# Reshaping a minibinder for the terminase small subunit

The target is the terminase small subunit from Staphylococcaceae.

Target sequence: MALTGKQERFVQDLVKGSSQRQAYINAGYSSKDKSDNYLDSKASQLFKKDKVRERYNALTSELQNDALWTREQAINEYLSMKDRAKKEIDSKGIKMANMTMYLKCIESLNKLCFEHDLKQAKLEAEINHLKKKVETMDKVDNENNSELANALIKLAGGHIYD

Starting binder: SDSDFRIRLDAASKSGKRVKAEMEFKDGILFVTADGRSASRKVPPEYLESYKQLFLPILMVMIKRLKKGGLKYAKIEYEPQ

Predicted complex (target, then binder):
Amino acid sequence: MALTGKQERFVQDLVKGSSQRQAYINAGYSSKDKSDNYLDSKASQLFKKDKVRERYNALTSELQNDALWTREQAINEYLSMKDRAKKEIDSKGIKMANMTMYLKCIESLNKLCFEHDLKQAKLEAEINHLKKKVETMDKVDNENNSELANALIKLAGGHIYD
Amino acid sequence: SDSDFRIRLDAASKSGKRVKAEMEFKDGILFVTADGRSASRKVPPEYLESYKQLFLPILMVMIKRLKKGGLKYAKIEYEPQ
Repeated sequence: MALTGKQERFVQDLVKGSSQRQAYINAGYSSKDKSDNYLDSKASQLFKKDKVRERYNALTSELQNDALWTREQAINEYLSMKDRAKKEIDSKGIKMANMTMYLKCIESLNKLCFEHDLKQAKLEAEINHLKKKVETMDKVDNENNSELANALIKLAGGHIYD
Repeated sequence: SDSDFRIRLDAASKSGKRVKAEMEFKDGILFVTADGRSASRKVPPEYLESYKQLFLPILMVMIKRLKKGGLKYAKIEYEPQ
């Protein structure tokens, strides 16, 4: 289910804003002596493949989140609202509105912190797992490199179906 | 970018085994191609060196395994930015 090298480059170029035709050409598909209509048709067919379209949608969603709202910006906003709610609680006592605001801010901050830590821990665990796997592969006496190729694809987040 | 690079391996044994692999880092994105498959991901800056330190030993093991069948050729290309 992994994309080919050309498919992956095609998708990355689309995400950067290239046209389907230009992304098709930039990915390394045959374009010499081909008409514009041919290239547009082939690029459209490529994009309609389920795995290509799914990859594009995933990357586009990730990019939109990064561009519009950063983790640091969200943390700073929740900290500010948390502090305002705390000051009101301290001065006016607990009320439905200030308690709700305070608790929602705390919940959101905890989620942001845990998601970040989990992402980093998962990445570190993946790296360590691959290091150990490569060490055991170094001791195998054969010419077969398929499991090493799988390890390389996993470095870039590729899926390996068994 | 100053940290951009590409490493390509094309090697074959006299017994007919062949391996092709490529890793390219460009604009914060790691591209890997191996045996006709590929993937890419953003690499957080703090982990880029860890990925380099994983990739190169894997290439060396690939070459070591091909040598078991007698090395026909091994070509490694490294292109820094």

All structures and binding effects described here are computed predictions, not measurements.

## Design 1: V61→L

The V61→L variant is predicted to outperform the starting binder. On the binder's helix, both valine and leucine rest against target D138 and L148. The partners are unchanged, so the longer side chain may simply fill the space between them better. This becomes the working design.

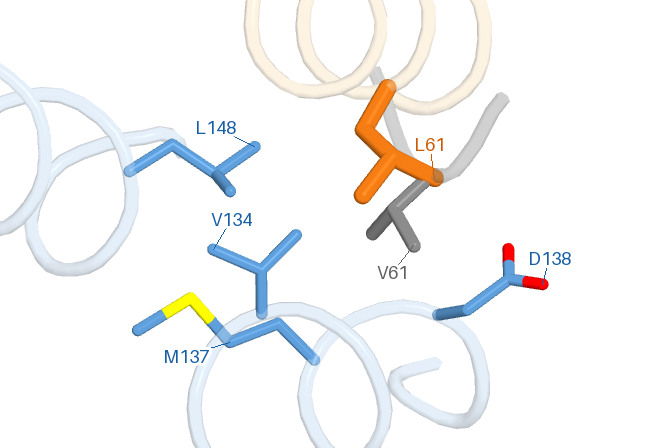
V61→L near target V134, M137, D138 and L148, with the old side chain gray, the new one orange and target residues blue. The close-ups each come from a single predicted structure, whose polar contacts are dashed; the text follows the consensus of the predictions, so the two can differ.

## Design 2: A34→V/P44→A/Y47→H

For A34→V/P44→A/Y47→H, the computed verdict is neutral. Valine on the binder's third strand loses target I153, and alanine in the loop before the helix loses target L123. Histidine on the helix keeps tyrosine's hydrogen bond to target Q120 but drops the one to E124. The thinner contacts carry no clear net cost, and the working design stays.

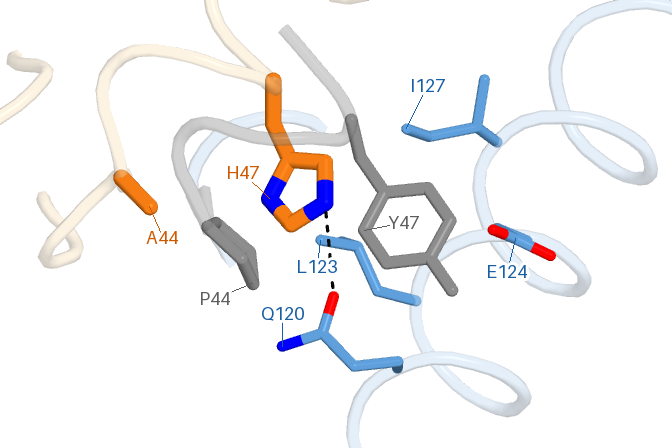
Y47→H and P44→A near target Q120, L123, E124 and I127.

## Design 3: D35→N/F55→A/L59→V

With D35→N/F55→A/L59→V, the binder is expected to bind about as strongly as the working design. Its loop residue 35 now only grazes target A149. On the helix, removing the phenylalanine ring gives up most contact with target L152 and L155, while position 59 had little to lose. Binder L30 gains contact with target L155, and binder I58 with target A151, which may compensate. Nothing is carried forward.

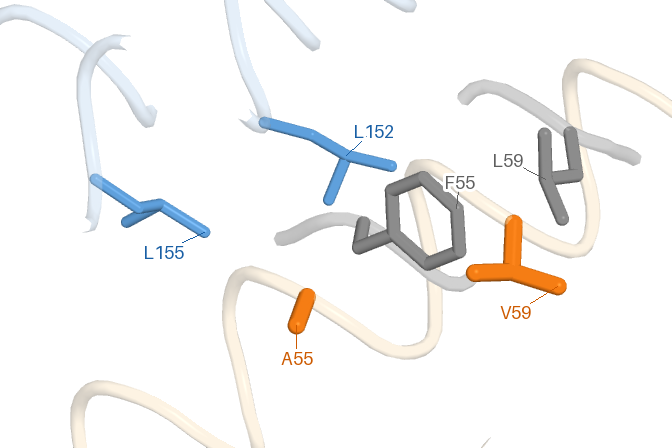
F55→A and L59→V beside target L152 and L155.

## Design 4: R65→S

Modelled binding of the R65→S variant beats the working design. The long arginine on the binder's helix hydrogen-bonds to the target backbone at M137 and N144 and touches V140, E143, N145 and L148. Serine just touches target E143 and hydrogen-bonds to N145.

Nearby, binder I58 gains target A151 and binder L61 gains target M137. A smaller residue may let the helix settle closer, although binder S13, S15 and K17 lose their hold on target E143. The serine is kept.

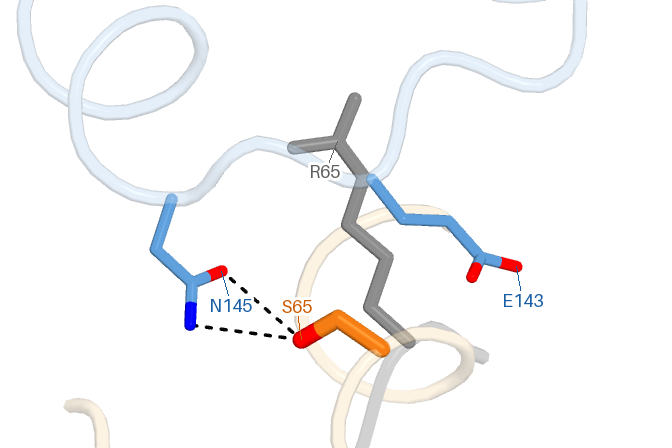
R65→S near target E143 and N145, with the old binder laid onto the new pose.

## Design 5: A34→V

A34→V on its own comes out as a predicted loss. Alanine on the third strand nestles against target A149, L152 and I153, whereas valine meets only the first two. Its branched side chain may fit awkwardly in the present surroundings, though binder D27 also loses a salt bridge to target K16. Alanine stays.

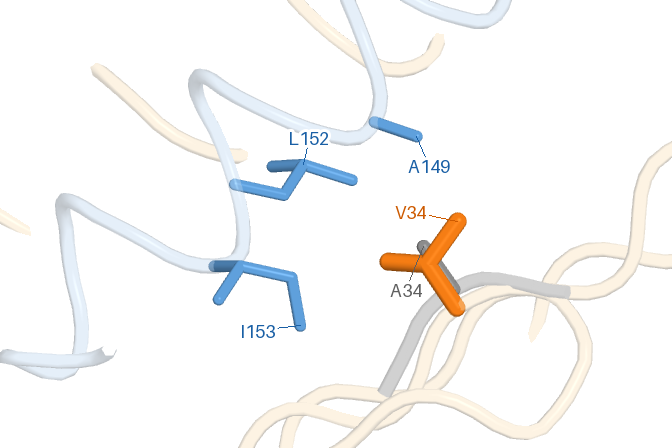
A34→V beside target A149, L152 and I153.

## Design 6: A34→V/R37→V/R41→K

The A34→V/R37→V/R41→K variant is predicted to bind far less strongly than the working design. Both arginines sit on the binder's fourth strand, where R37 hydrogen-bonds to target N150 and R41 forms a salt bridge with target E126. The variant cannot be placed reliably on the target, so its contacts are unknown and no single replacement can be blamed. All are dropped.

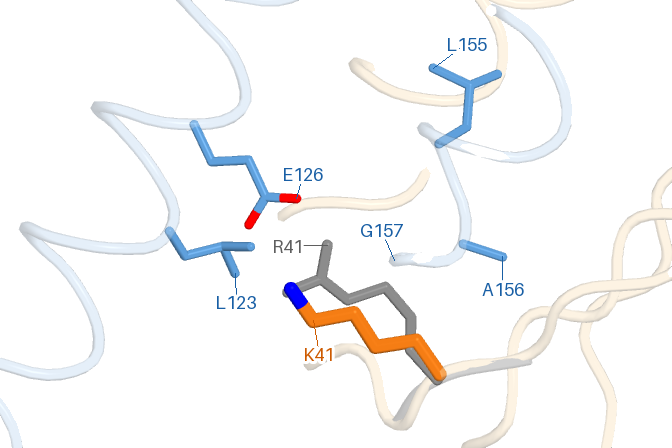
R41→K near target E126, L155 and A156, with the variant laid onto the earlier design's pose.

## Design 7: A12→V/A34→V/R41→K

Computed binding for A12→V/A34→V/R41→K falls far short of the working design. Position 12, on the binder's first strand, has no lasting target contact before or after. Binder V34 again misses target I153, and binder K41 touches target A156 without bridging to E126. The salt bridge from binder K42 to target D66 also goes. Lost charge pairing may contribute to the drop, and the variant is set aside.

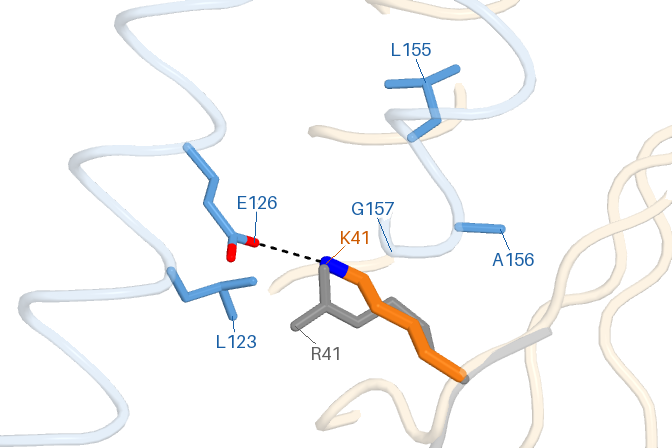
R41→K near target E126, L155 and A156, with the old binder laid onto the new pose.

## Design 8: L66→Y

For L66→Y, the predicted verdict is a large loss. This helix leucine has no regular partner on the target, and the tyrosine variant yields no trustworthy model of the complex, so contacts do not explain the result. The working design is unchanged.

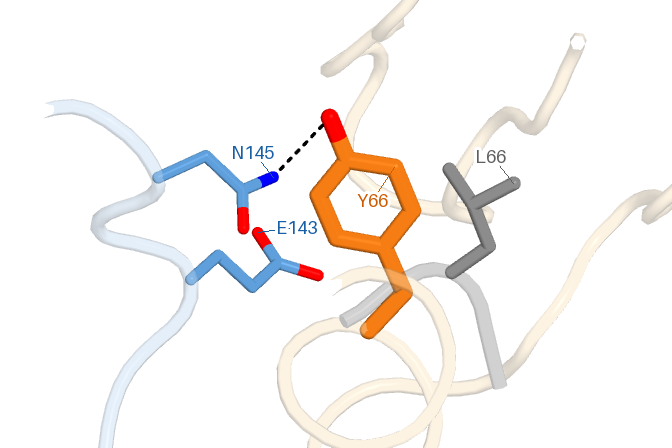
L66→Y near target E143 and N145.

## Design 9: A34→V/R41→K/L59→A

The A34→V/R41→K/L59→A variant is expected to bind more strongly than the working design. This time binder V34 reaches target I153 as well as A149 and L152. Binder K41 keeps the salt bridge to target E126 and adds a hydrogen bond to the backbone of target L155.

On the helix, position 59 gives up a faint contact with target L152. Trimming it may make room for the strand replacements to fit, but no variant tests that alone. All three are carried forward.

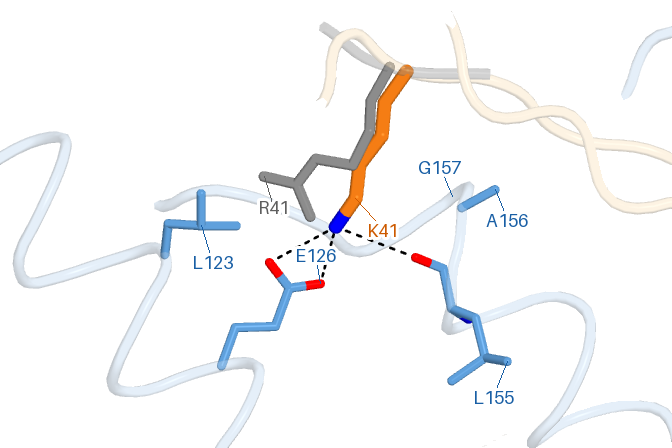
R41→K with target L123, E126, L155, A156 and G157.

## Design 10: A21→G/A39→V/L61→P

In predicted binding, A21→G/A39→V/L61→P badly underperforms the working design. Beforehand, the binder's strand residues A21 and A39 graze target L152 and contact target A156, respectively, while binder L61 meets target M137, D138, D141 and L148. No dependable complex emerges afterward. Proline disrupts helices and glycine loosens strands, so damage to the fold is plausible. None is kept.

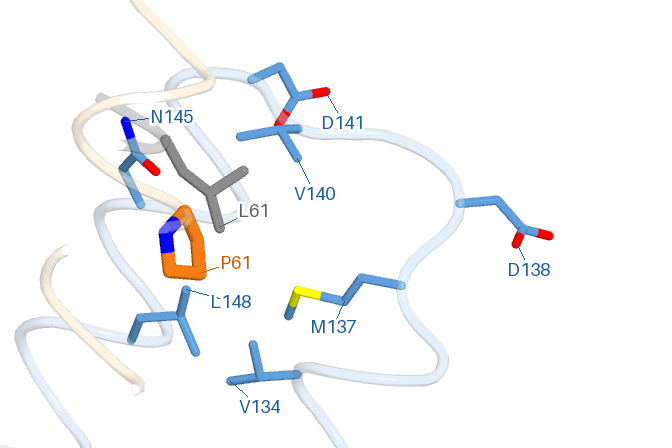
L61→P among target residues including M137, D138, D141 and L148.

## Design 11: I29→Y/R37→M/Y47→W

I29→Y/R37→M/Y47→W registers a large computed loss. On the third strand, tyrosine only skims target Q12, where isoleucine sat firmly. Methionine keeps target I153 but loses arginine's hydrogen bond to N150. Tryptophan covers much the same surface as binder Y47 without its hydrogen bonds to target Q120 and E124. These polar losses may add up, and the replacements are discarded.

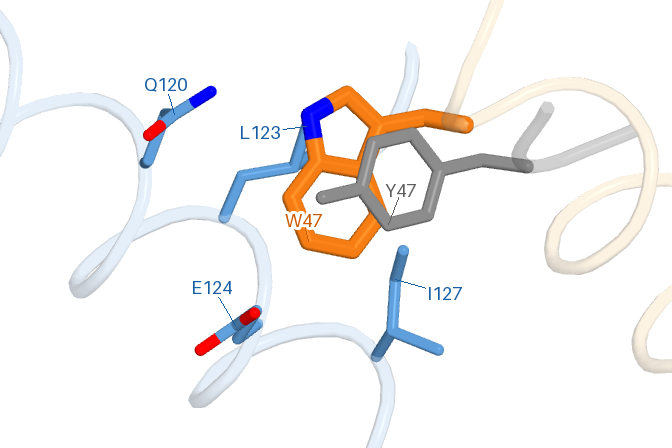
Y47→W against target Q120, L123, E124 and I127.

## Design 12: D27→P/L30→F/K41→E

With D27→P/L30→F/K41→E, modelled binding is far weaker than the working design's. Proline removes the loop charge that paired with target K16, and phenylalanine enlarges a strand residue that just brushed target L155 and A156. Glutamate puts a negative charge where lysine paired with target E126. Repulsion is a reasonable suspect, but the variant's placement is too uncertain to confirm it. The working design stands.

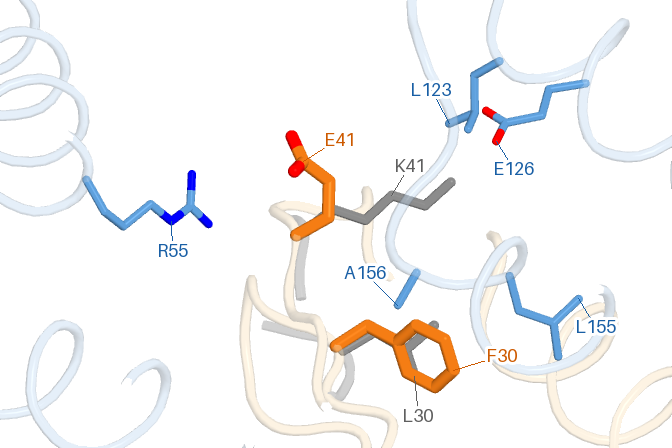
K41→E and L30→F near target E126, L155 and A156, with the variant laid onto the earlier design's pose.

## Design 13: R37→V/P57→K/L66→Y

The R37→V/P57→K/L66→Y variant surpasses the working design in predicted binding. Binder position 37 trades target N150 and I153 for hydrophobic contact with I160, which binder V34 now reaches too. Lysine keeps proline's contact with target V134, adds a salt bridge to D138 and probably suits the helix better. Tyrosine lies against target N145 and hydrogen-bonds to it.

All three are kept, and the credit cannot be divided. Since L66→Y alone fared poorly in design 8, its effect seems to depend on the rest of the binder.

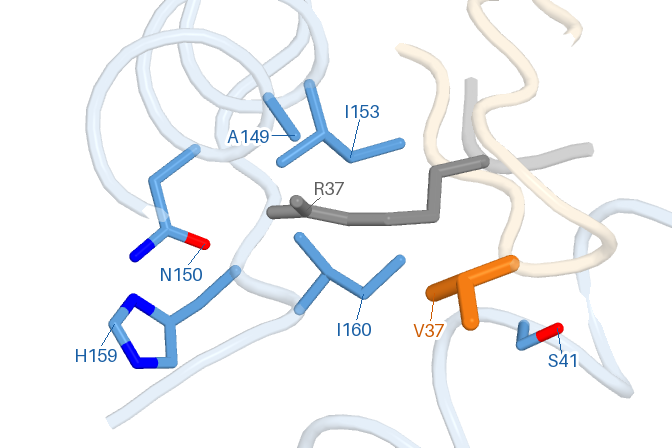
R37→V near target N150, I153, H159 and I160.

## Design 14: E22→W/F31→Y/L61→Y

The modelled verdict on E22→W/F31→Y/L61→Y is a large loss. Binder strand positions 22 and 31 make no consistent target contact in either version. At binder position 61, tyrosine gains target V134 but loses L148, and further along the helix K64 loses its salt bridge to target D141. The ring may be too bulky here, though the strand replacements could also matter. None is adopted.

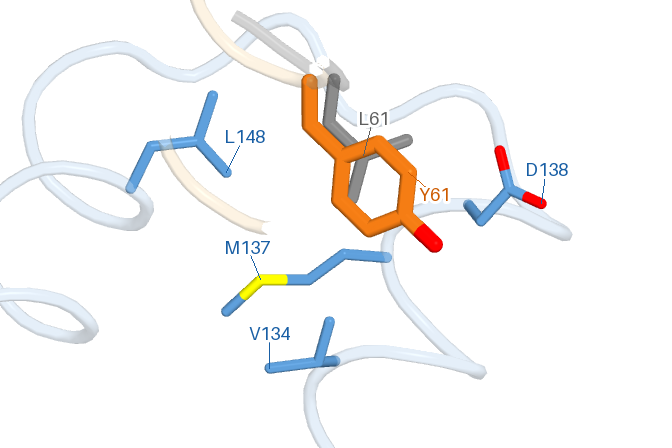
L61→Y beside target V134, M137, D138 and L148.

## Design 15: D27→E

The D27→E variant is predicted to bind about as strongly as the working design. By now this loop aspartate has no stable target partner, and the longer glutamate restores a salt bridge to target K16. Such a pair may gain little over contact with water. Aspartate stays.

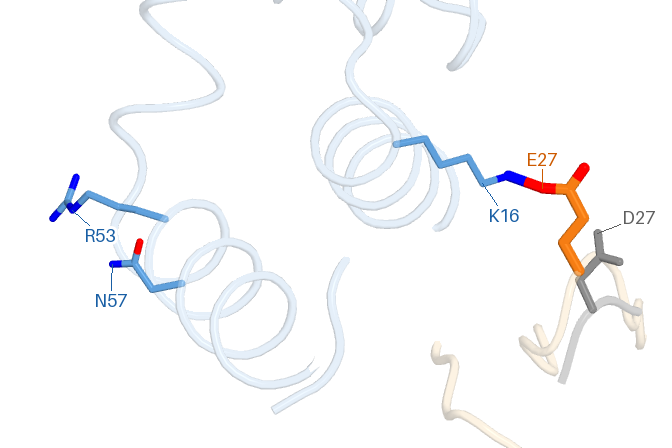
D27→E near target K16, R53 and N57.

## Design 16: K68→R

Computed binding of K68→R parallels the working design. Near the end of the binder's helix, arginine keeps lysine's salt bridge to target E143 and adds one to D141. Binder K64 already pairs with that aspartate, perhaps leaving little to gain. Lysine is retained.

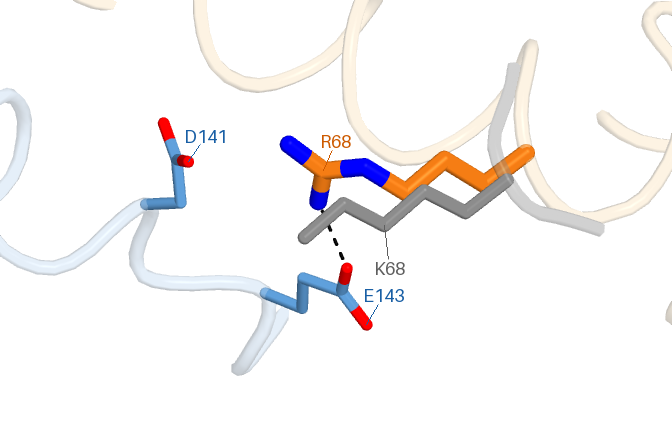
K68→R beside target D141 and E143.

## What this target wants

The best overall is design 13, predicted to bind far better than the start. It carries A34→V/R37→V/R41→K/P57→K/L59→A/V61→L/R65→S/L66→Y.

Final binder: SDSDFRIRLDAASKSGKRVKAEMEFKDGILFVTVDGVSASKKVPPEYLESYKQLFLKIAMLMIKSYKKGGLKYAKIEYEPQ

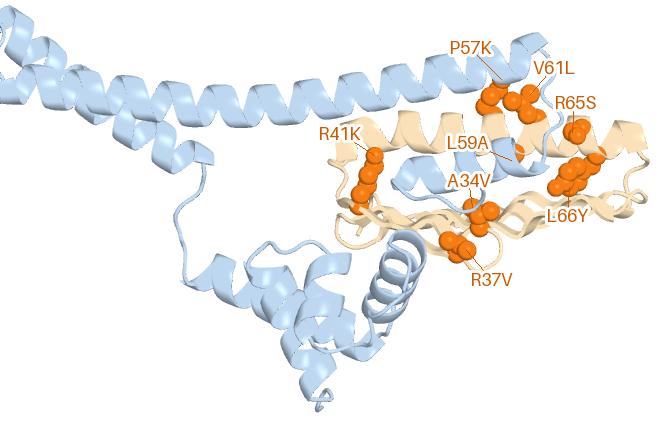
The final complex, with the target pale blue, the binder pale orange and side chains that differ from the start as orange spheres.

The predictions favor a hydrophobic center. Binder helix residues L54, I58, L61 and M62 cover a target surface that includes L130, V134, L148, L152 and L155. The binder's strands add V32, V34, V37 and A39 against target I153, A156 and I160. The best-isolated preferences are leucine at binder position 61 and small, polar serine at 65.

Around that center, the models favor positive side chains at binder 41, 57, 64 and 68, facing target E126, D138, D141 and E143, respectively. Binder Y47 supplies hydrogen bonds to target Q120 and E124, and binder Y66 to target N145. Extra salt bridges from binder 27 or 68 bring no clear benefit.

The predictions argue against proline or a large ring at binder 61 and a negative charge at 41, although each was tried only with other replacements. Binder V34, V37, K41 and Y66 appear in both gains and large losses, so they are favored in the combination found here and should not be assumed to help separately.